The target is the salivary secreted peptide of Bombyx mori.

Target sequence: MKLILFVLAVTAVVSANEEANVKSSRRSELNLGFISFQDRLLLRRYVTRTSSSTSWSYFFWHQEPFGTRITAIRARESGISQSPTVRVFSGGVGFNTVNIEFRNAPGRGYRYQLEIWGR

Starting nanobody, numbered sequentially along the chain: EVQLVESGGGLVQPGGSLRLSCAASGRTSGIRMMAWFRQAPGQEREFVAGILSIAGPTLYADSVRGRFTNSRDNSKNTLYLQMNSLRAEDTAVYYCAAIVNANGFIAQDESSYTYWGQGTLVTVSS

Co-folded model of the target and the binder:
Amino acid sequence: MKLILFVLAVTAVVSANEEANVKSSRRSELNLGFISFQDRLLLRRYVTRTSSSTSWSYFFWHQEPFGTRITAIRARESGISQSPTVRVFSGGVGFNTVNIEFRNAPGRGYRYQLEIWGR
Amino acid sequence: EVQLVESGGGLVQPGGSLRLSCAASGRTSGIRMMAWFRQAPGQEREFVAGILSIAGPTLYADSVRGRFTNSRDNSKNTLYLQMNSLRAEDTAVYYCAAIVNANGFIAQDESSYTYWGQGTLVTVSS
Repeated sequence: MKLILFVLAVTAVVSANEEANVKSSRRSELNLGFISFQDRLLLRRYVTRTSSSTSWSYFFWHQEPFGTRITAIRARESGISQSPTVRVFSGGVGFNTVNIEFRNAPGRGYRYQLEIWGR
Repeated sequence: EVQLVESGGGLVQPGGSLRLSCAASGRTSGIRMMAWFRQAPGQEREFVAGILSIAGPTLYADSVRGRFTNSRDNSKNTLYLQMNSLRAEDTAVYYCAAIVNANGFIAQDESSYTYWGQGTLVTVSS
């Protein structure tokens, strides 16, 4: 049941794996969903952080009106990779909202171009 | 506005456990994240653990990972911190904090948090 997953079950499953182990689902880039002829660019934004000795979690929230559905999400690192991680934390393709976590590697920063597509 | 009230602090021996609670009330629908910070005497306030208001995993400071567990009861708007294997270094005032109505924030940065509780003291001592 999707509602239960949003409230507890989805949170518990994702939370348990992340806290117990290396975050194996994390990636340097996002390439989710497909862009079709009917889709429109909903958001294009650069997300940039200068280097920091501490690894910090930056959460970015994007919301569309309830009738709009996200169909694709792209996060591409500019230039030489600084080994950051990015992941969809909640929502995403199929939803009208998405919460994305960007995390720098210790001693490094990042620069991403983020695109969100939908209809 | 949001009110946060912590409880559950106390005196405990090294290796022991405590469970902290943070009850949120007021206009809670705008909360994006709730978190625990702590401040030992003479130290800066530091992030301990946090959880988004929507579904998502808990973030932990490295110093508490594996020993502390965050959880919440959405029906009561309450955040819990289960603290196990406590050490003298965990002695601090523990604060509950909330981020409200922000679409971008750094979870470990205390300046991201709009509302703060008054704190609850945890003392780990033999």

All structures and binding effects described here are computed predictions, not measurements.

## Mutant 1: positions 57 and 103

Changing proline 57 to methionine in CDR2 and asparagine 103 to tyrosine in CDR3 ranks far worse than the starting design, our first parent. Pro57 normally rests against target Phe89, while Asn103 shares a backbone hydrogen bond with target Trp61. The mutant has no reliable pose, so neither substitution can be singled out.

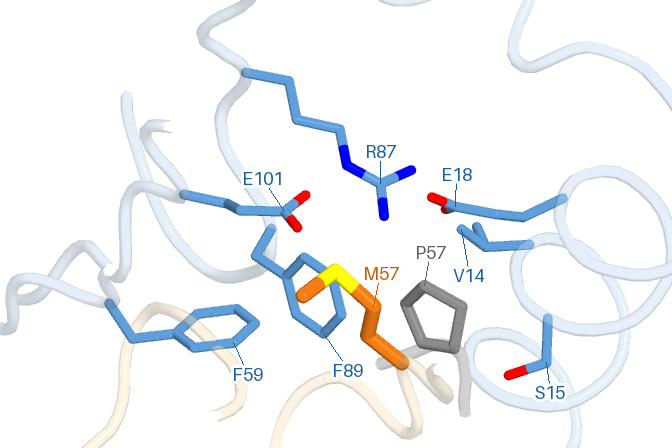
Proline 57 to methionine, overlaid on the parent's pose, with the old side chain gray, the new one orange, and target residues including Phe59 and Phe89 blue. Here and below, any dashes link polar atoms that lie close in one sampled model; the description keeps to bonds found in a majority of the models.

## Mutant 2: positions 59 and 104

With leucine 59 to phenylalanine in CDR2 and glycine 104 to leucine in CDR3, predicted affinity decreases. The new ring extends its position's contact from target Phe59 to Phe89, and Leu104 presses against target Tyr58 and Phe60. But the pose moves: binder Leu52 trades target Phe59 for Trp61, and binder Ile54 loses Trp61. The added bulk may disturb more packing than it supplies.

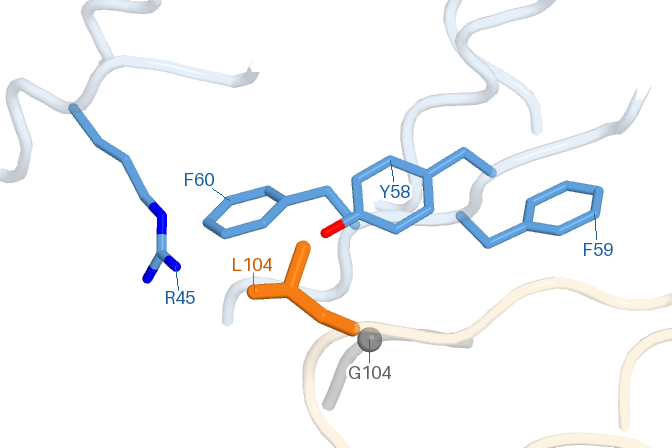
Glycine 104 to leucine, with target Tyr58, Phe59 and Phe60.

## Mutant 3: positions 105 and 108

Two CDR3 substitutions, phenylalanine 105 to leucine and glutamine 108 to histidine, give a far worse ranking. Leu105 keeps the backbone bond and packing with target Phe59 and adds Trp61. His108 still touches target Trp56 but lacks the glutamine's hydrogen bonds to Ser57. As the pose shifts, binder Ala107 also loses its backbone bond to that serine, suggesting that this end of the loop has loosened.

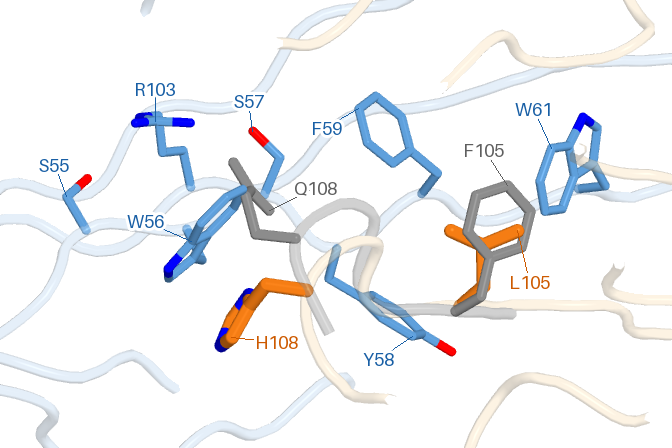
Phenylalanine 105 to leucine and glutamine 108 to histidine, with target Trp56, Ser57, Phe59 and Trp61.

## Mutant 4: positions 33 and 58

Methionine 33 to arginine in CDR1, paired with threonine 58 to arginine in CDR2, sharply decreases predicted affinity. Neither original residue touches the target consistently, and the mutant cannot be placed with confidence, so contacts offer no explanation. The long, charged side chains might upset the nanobody's own loops.

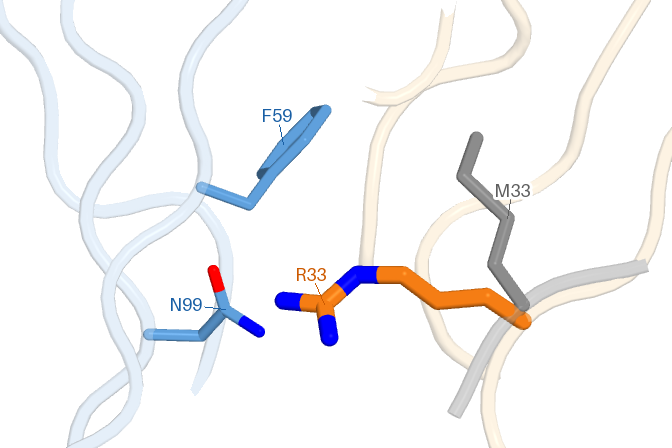
Methionine 33 to arginine, overlaid on the parent's pose, with target Phe59 and Asn99.

## Mutant 5: positions 57 and 107

This mutant combines proline 57 to glutamine in CDR2 with alanine 107 to tyrosine in CDR3, and ranks far worse. In the parent, Pro57 meets target Phe89, and Ala107 lies against target Phe59 while its backbone bonds to Ser57. No dependable pose emerges. A tyrosine may not fit where the two backbones run so close, though losing the proline could matter as much.

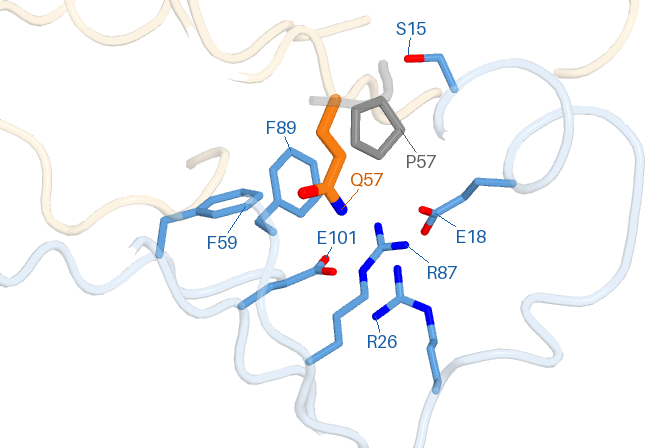
Proline 57 to glutamine, overlaid on the parent's pose, with target Phe59, Arg87 and Phe89.

## Mutant 6: positions 57 and 105

Predicted affinity falls steeply with proline 57 to tyrosine in CDR2 and phenylalanine 105 to tryptophan in CDR3. The original residues cover target Phe89 and Phe59, respectively, and with larger rings the pose becomes uncertain. Every Pro57 replacement has ended this way, hinting that its compact, rigid ring matters, although each came with a second substitution.

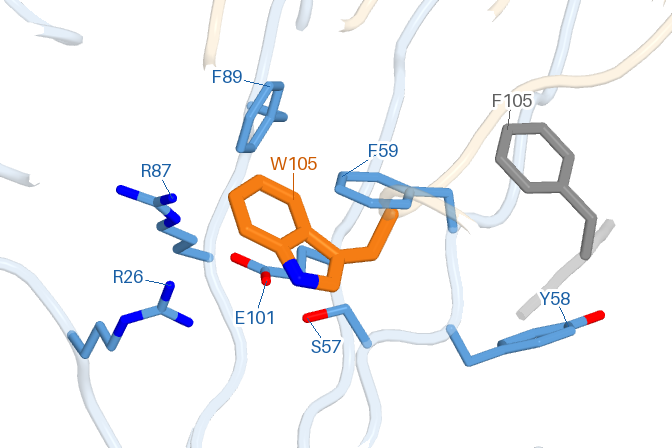
Phenylalanine 105 to tryptophan, overlaid on the parent's pose, with target Phe59, Arg87 and Phe89.

## Mutant 7: positions 58 and 108

Threonine 58 to isoleucine in CDR2 and glutamine 108 to leucine in CDR3 rank far below the parent. Thr58 has no regular target partner, whereas Gln108 lies against target Trp56 and hydrogen-bonds to Ser57. Leucine's side chain cannot make such bonds, a plausible cause, but there is no trustworthy pose to check.

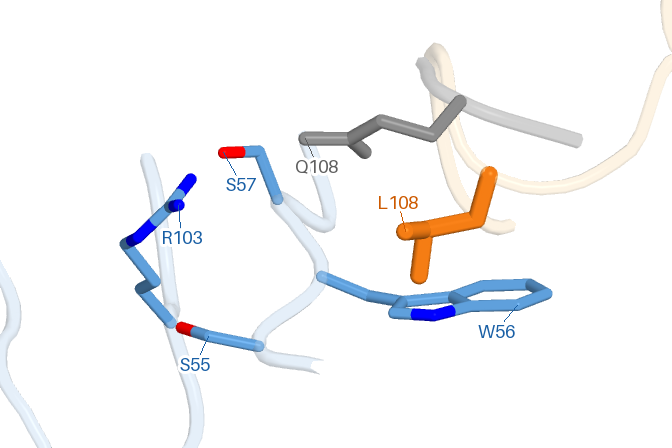
Glutamine 108 to leucine, overlaid on the parent's pose, with target Trp56 and Ser57.

## Mutant 8: positions 106 and 111

Isoleucine 106 to methionine and serine 111 to lysine, both in CDR3, increase predicted affinity. Met106 keeps the isoleucine's contacts with target Trp56 and Tyr58 and also reaches Arg49, as suits a longer, more flexible chain. Position 111 makes no lasting contact before or after. The pose adjusts, bringing binder Pro57 onto target Phe59 and, less favorably, binder Arg65 near the similarly charged target Arg103.

Methionine is the likelier contributor, but it is not tested alone. Both substitutions carry forward in the new parent.

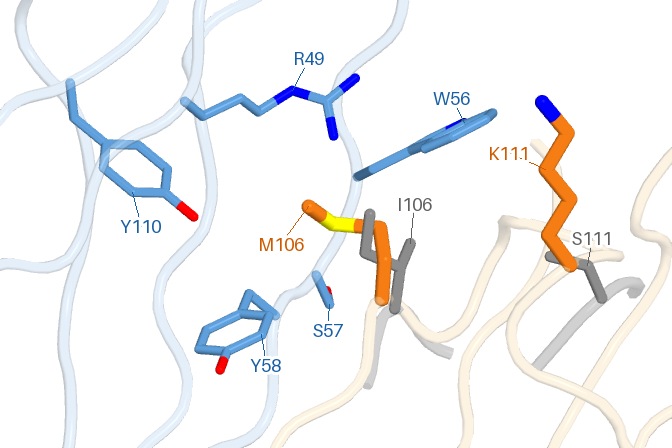
Isoleucine 106 to methionine and serine 111 to lysine, with target Arg49, Trp56 and Tyr58.

## Mutant 9: positions 56 and 104

Glycine 56 to leucine in CDR2 plus glycine 104 to leucine in CDR3 ranks much worse. The parent's Gly56 only grazes target Phe89, and Gly104 brushes target Tyr58, Phe59 and Phe60. These might look like gaps to fill, yet the mutant finds no convincing pose. Leucine may be too large, or may restrict a backbone shape that glycine allows.

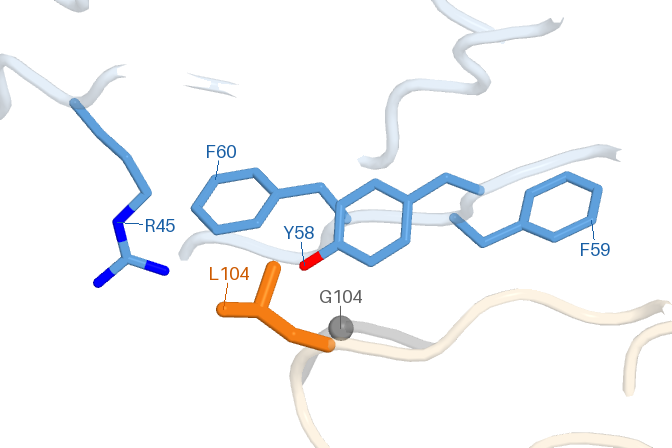
Glycine 104 to leucine, overlaid on the parent's pose, with target Tyr58, Phe59 and Phe60.

## Mutant 10: positions 52 and 104

With leucine 52 to valine in CDR2 and glycine 104 to serine in CDR3, the design ranks better. Val52, though smaller, preserves the contacts with target Phe59 and Phe89. Ser104 turns a glancing touch into packing against target Tyr58 and Phe60, and adds a hydrogen bond to Tyr58. A small polar group seems to suit this spot better than leucine, though the valine may share the credit. This mutant becomes the parent.

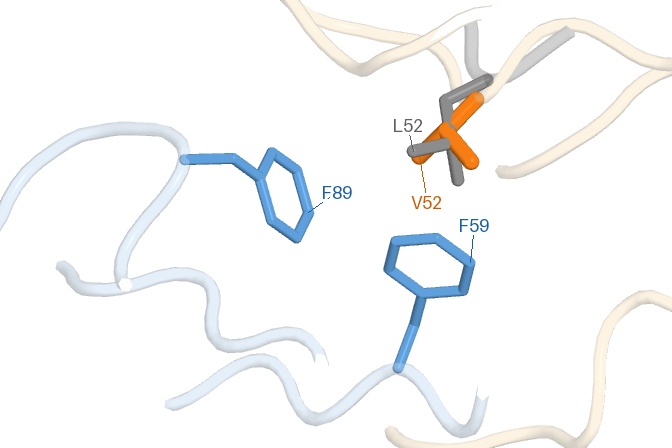
Leucine 52 to valine, with target Phe59 and Phe89.

## Mutant 11: positions 56 and 59

Within CDR2, glycine 56 to leucine and leucine 59 to phenylalanine cause a large decrease in predicted affinity. Leu56 finds no stable partner where glycine skimmed target Phe89. The new phenylalanine again touches both target Phe59 and Phe89. In the altered pose, binder Ala55 gains target Phe89, but binder Pro57 loses target Phe59. As in mutant 2, extra bulk appears to displace existing contacts.

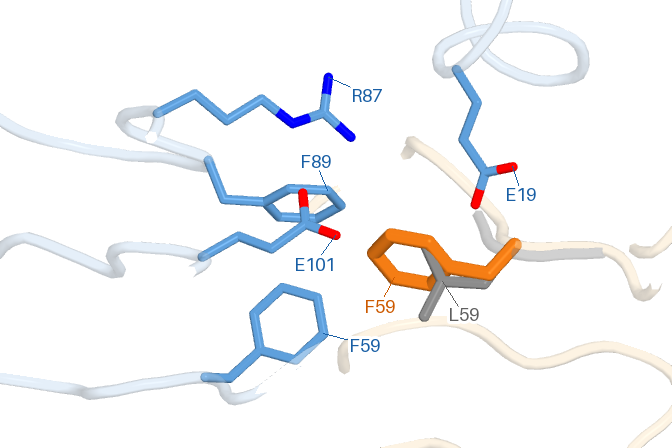
Leucine 59 to phenylalanine, with the parent overlaid on the mutant's pose, beside target Phe59 and Phe89.

## Mutant 12: positions 108 and 109

The ranking is far worse after glutamine 108 to isoleucine and aspartate 109 to serine in CDR3. Ile108 touches target Trp56 and Tyr58 but lacks the hydrogen bond to Ser57's backbone, and Ser109 gives up the aspartate's contact with Trp56.

CDR3 appears to slide along the target strand: the backbones of binder Asn103 and Phe105 now pair with target Gln63 and Trp61, respectively. Meanwhile, binder Val52 and Pro57 lose target Phe59, and Val52 also loses Phe89. The original residues may help hold the loop in register.

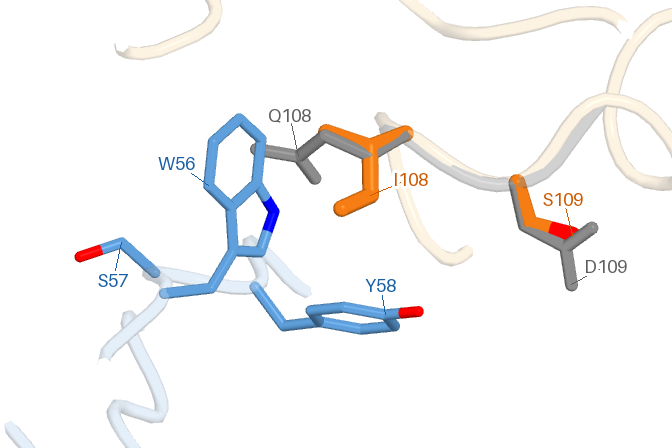
Glutamine 108 to isoleucine and aspartate 109 to serine, with the parent overlaid on the mutant's pose, beside target Trp56, Ser57 and Tyr58.

## Mutant 13: positions 103 and 109

Asparagine 103 to phenylalanine and aspartate 109 to valine, both in CDR3, decrease predicted affinity. Phe103 retains the backbone bond to target Trp61 and now packs against it too. Val109 stays on target Trp56, and binder Gln108 gains further contact with target Ser57. These contacts do not account for the decline.

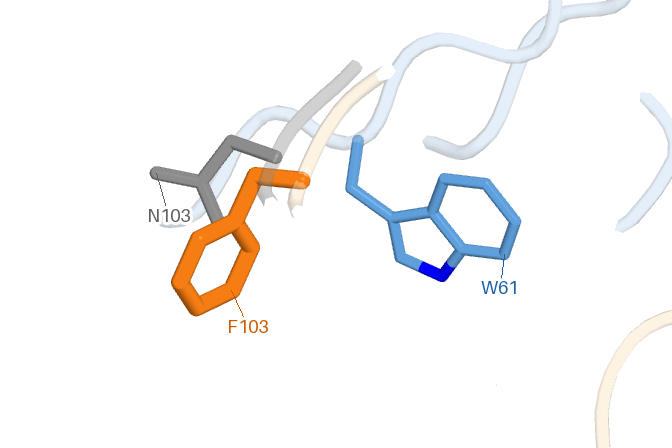
Asparagine 103 to phenylalanine, with target Trp61.

## Mutant 14: positions 105 and 108

A mutant carrying phenylalanine 105 to isoleucine and glutamine 108 to tyrosine in CDR3 ranks far worse. It binds in a different modelled pose. Position 105 moves its backbone bond and packing from target Phe59 to Trp61, while Tyr108 leaves target Trp56 and Ser57 for Tyr58. Again, the loop seems to have slipped along the strand.

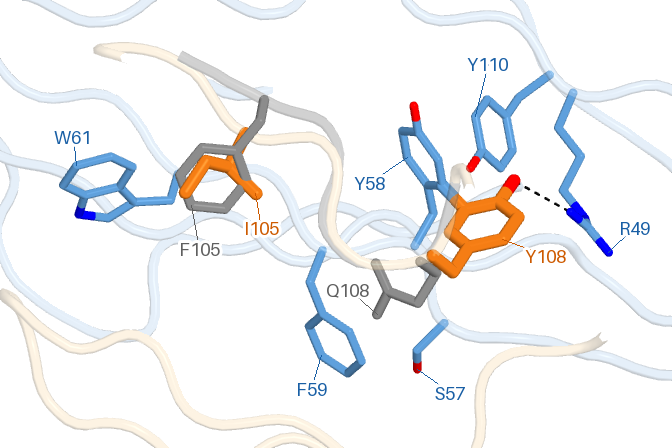
Glutamine 108 to tyrosine and phenylalanine 105 to isoleucine, with the parent overlaid on the mutant's pose, beside target Ser57, Tyr58, Phe59 and Trp61.

## Mutant 15: positions 106 and 107

Predicted affinity decreases when CDR3 takes methionine 106 to leucine and alanine 107 to threonine. In a changed pose, Leu106 sits on target Phe60, away from the methionine's partners Arg49, Trp56 and Tyr58. Thr107 bonds to the backbone of target Phe59, where alanine paired with Ser57. Either branched side chain could be disfavoring the original alignment.

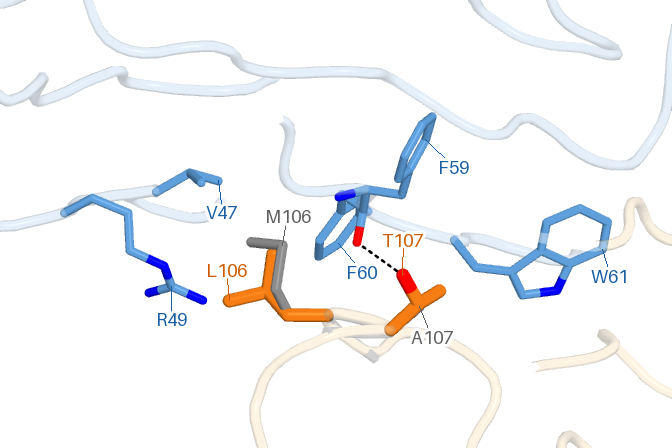
Methionine 106 to leucine and alanine 107 to threonine, with the parent overlaid on the mutant's pose, beside target Arg49, Phe59 and Phe60.

## Mutant 16: positions 106 and 108

Returning methionine 106 to isoleucine while changing glutamine 108 to tyrosine, both in CDR3, ranks far worse. No clear pose results. The pair removes the methionine that reaches target Arg49 and the glutamine that bonds to target Ser57. Since isoleucine supports a pose in the starting design, tyrosine is the stronger suspect.

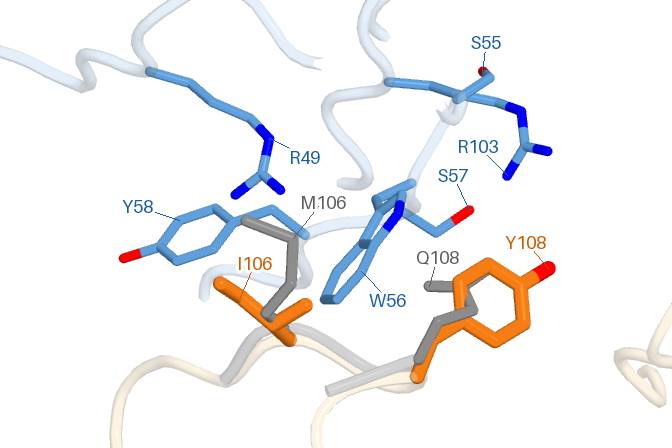
Methionine 106 to isoleucine and glutamine 108 to tyrosine, with target Arg49, Trp56, Ser57 and Tyr58.

## What this target wants

The best design is mutant 10, which ranks far better than the start and has a confidently predicted interface. It carries leucine 52 to valine, glycine 104 to serine, isoleucine 106 to methionine and serine 111 to lysine.

Final sequence: EVQLVESGGGLVQPGGSLRLSCAASGRTSGIRMMAWFRQAPGQEREFVAGIVSIAGPTLYADSVRGRFTNSRDNSKNTLYLQMNSLRAEDTAVYYCAAIVNANSFMAQDEKSYTYWGQGTLVTVSS

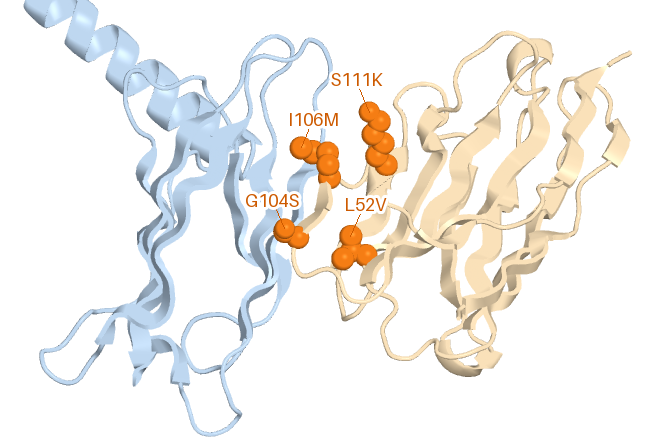
The final complex, with the target pale blue, the nanobody pale orange, and side chains that differ from the start as orange spheres.

The predictions favor a CDR3 that runs alongside an aromatic-rich target strand, with the backbones of binder Asn103, Phe105 and Ala107 paired to target Trp61, Phe59 and Ser57, respectively. Along that loop, they favor a small hydrogen-bonding serine at 104 for target Tyr58, phenylalanine at 105 and little alanine at 107 against target Phe59, and flexible methionine at 106 for target Arg49, Trp56 and Tyr58. Binder Gln108 and Asp109 rest on target Trp56. The glutamine also bonds to Ser57's backbone, and every mutant replacing it ranks far worse.

In CDR2, modest nonpolar side chains fare best: Val52 and Pro57 cover target Phe59 and Phe89, with Leu59 joining them on Phe59. From CDR1, Arg32 lies against target Trp61.

Because all substitutions come in pairs, these single-position preferences are inferences. Still, the predictions argue against adding bulk to CDR2, putting leucine at 104, replacing Pro57 or Gln108, and making any change that slides CDR3 along its partner strand.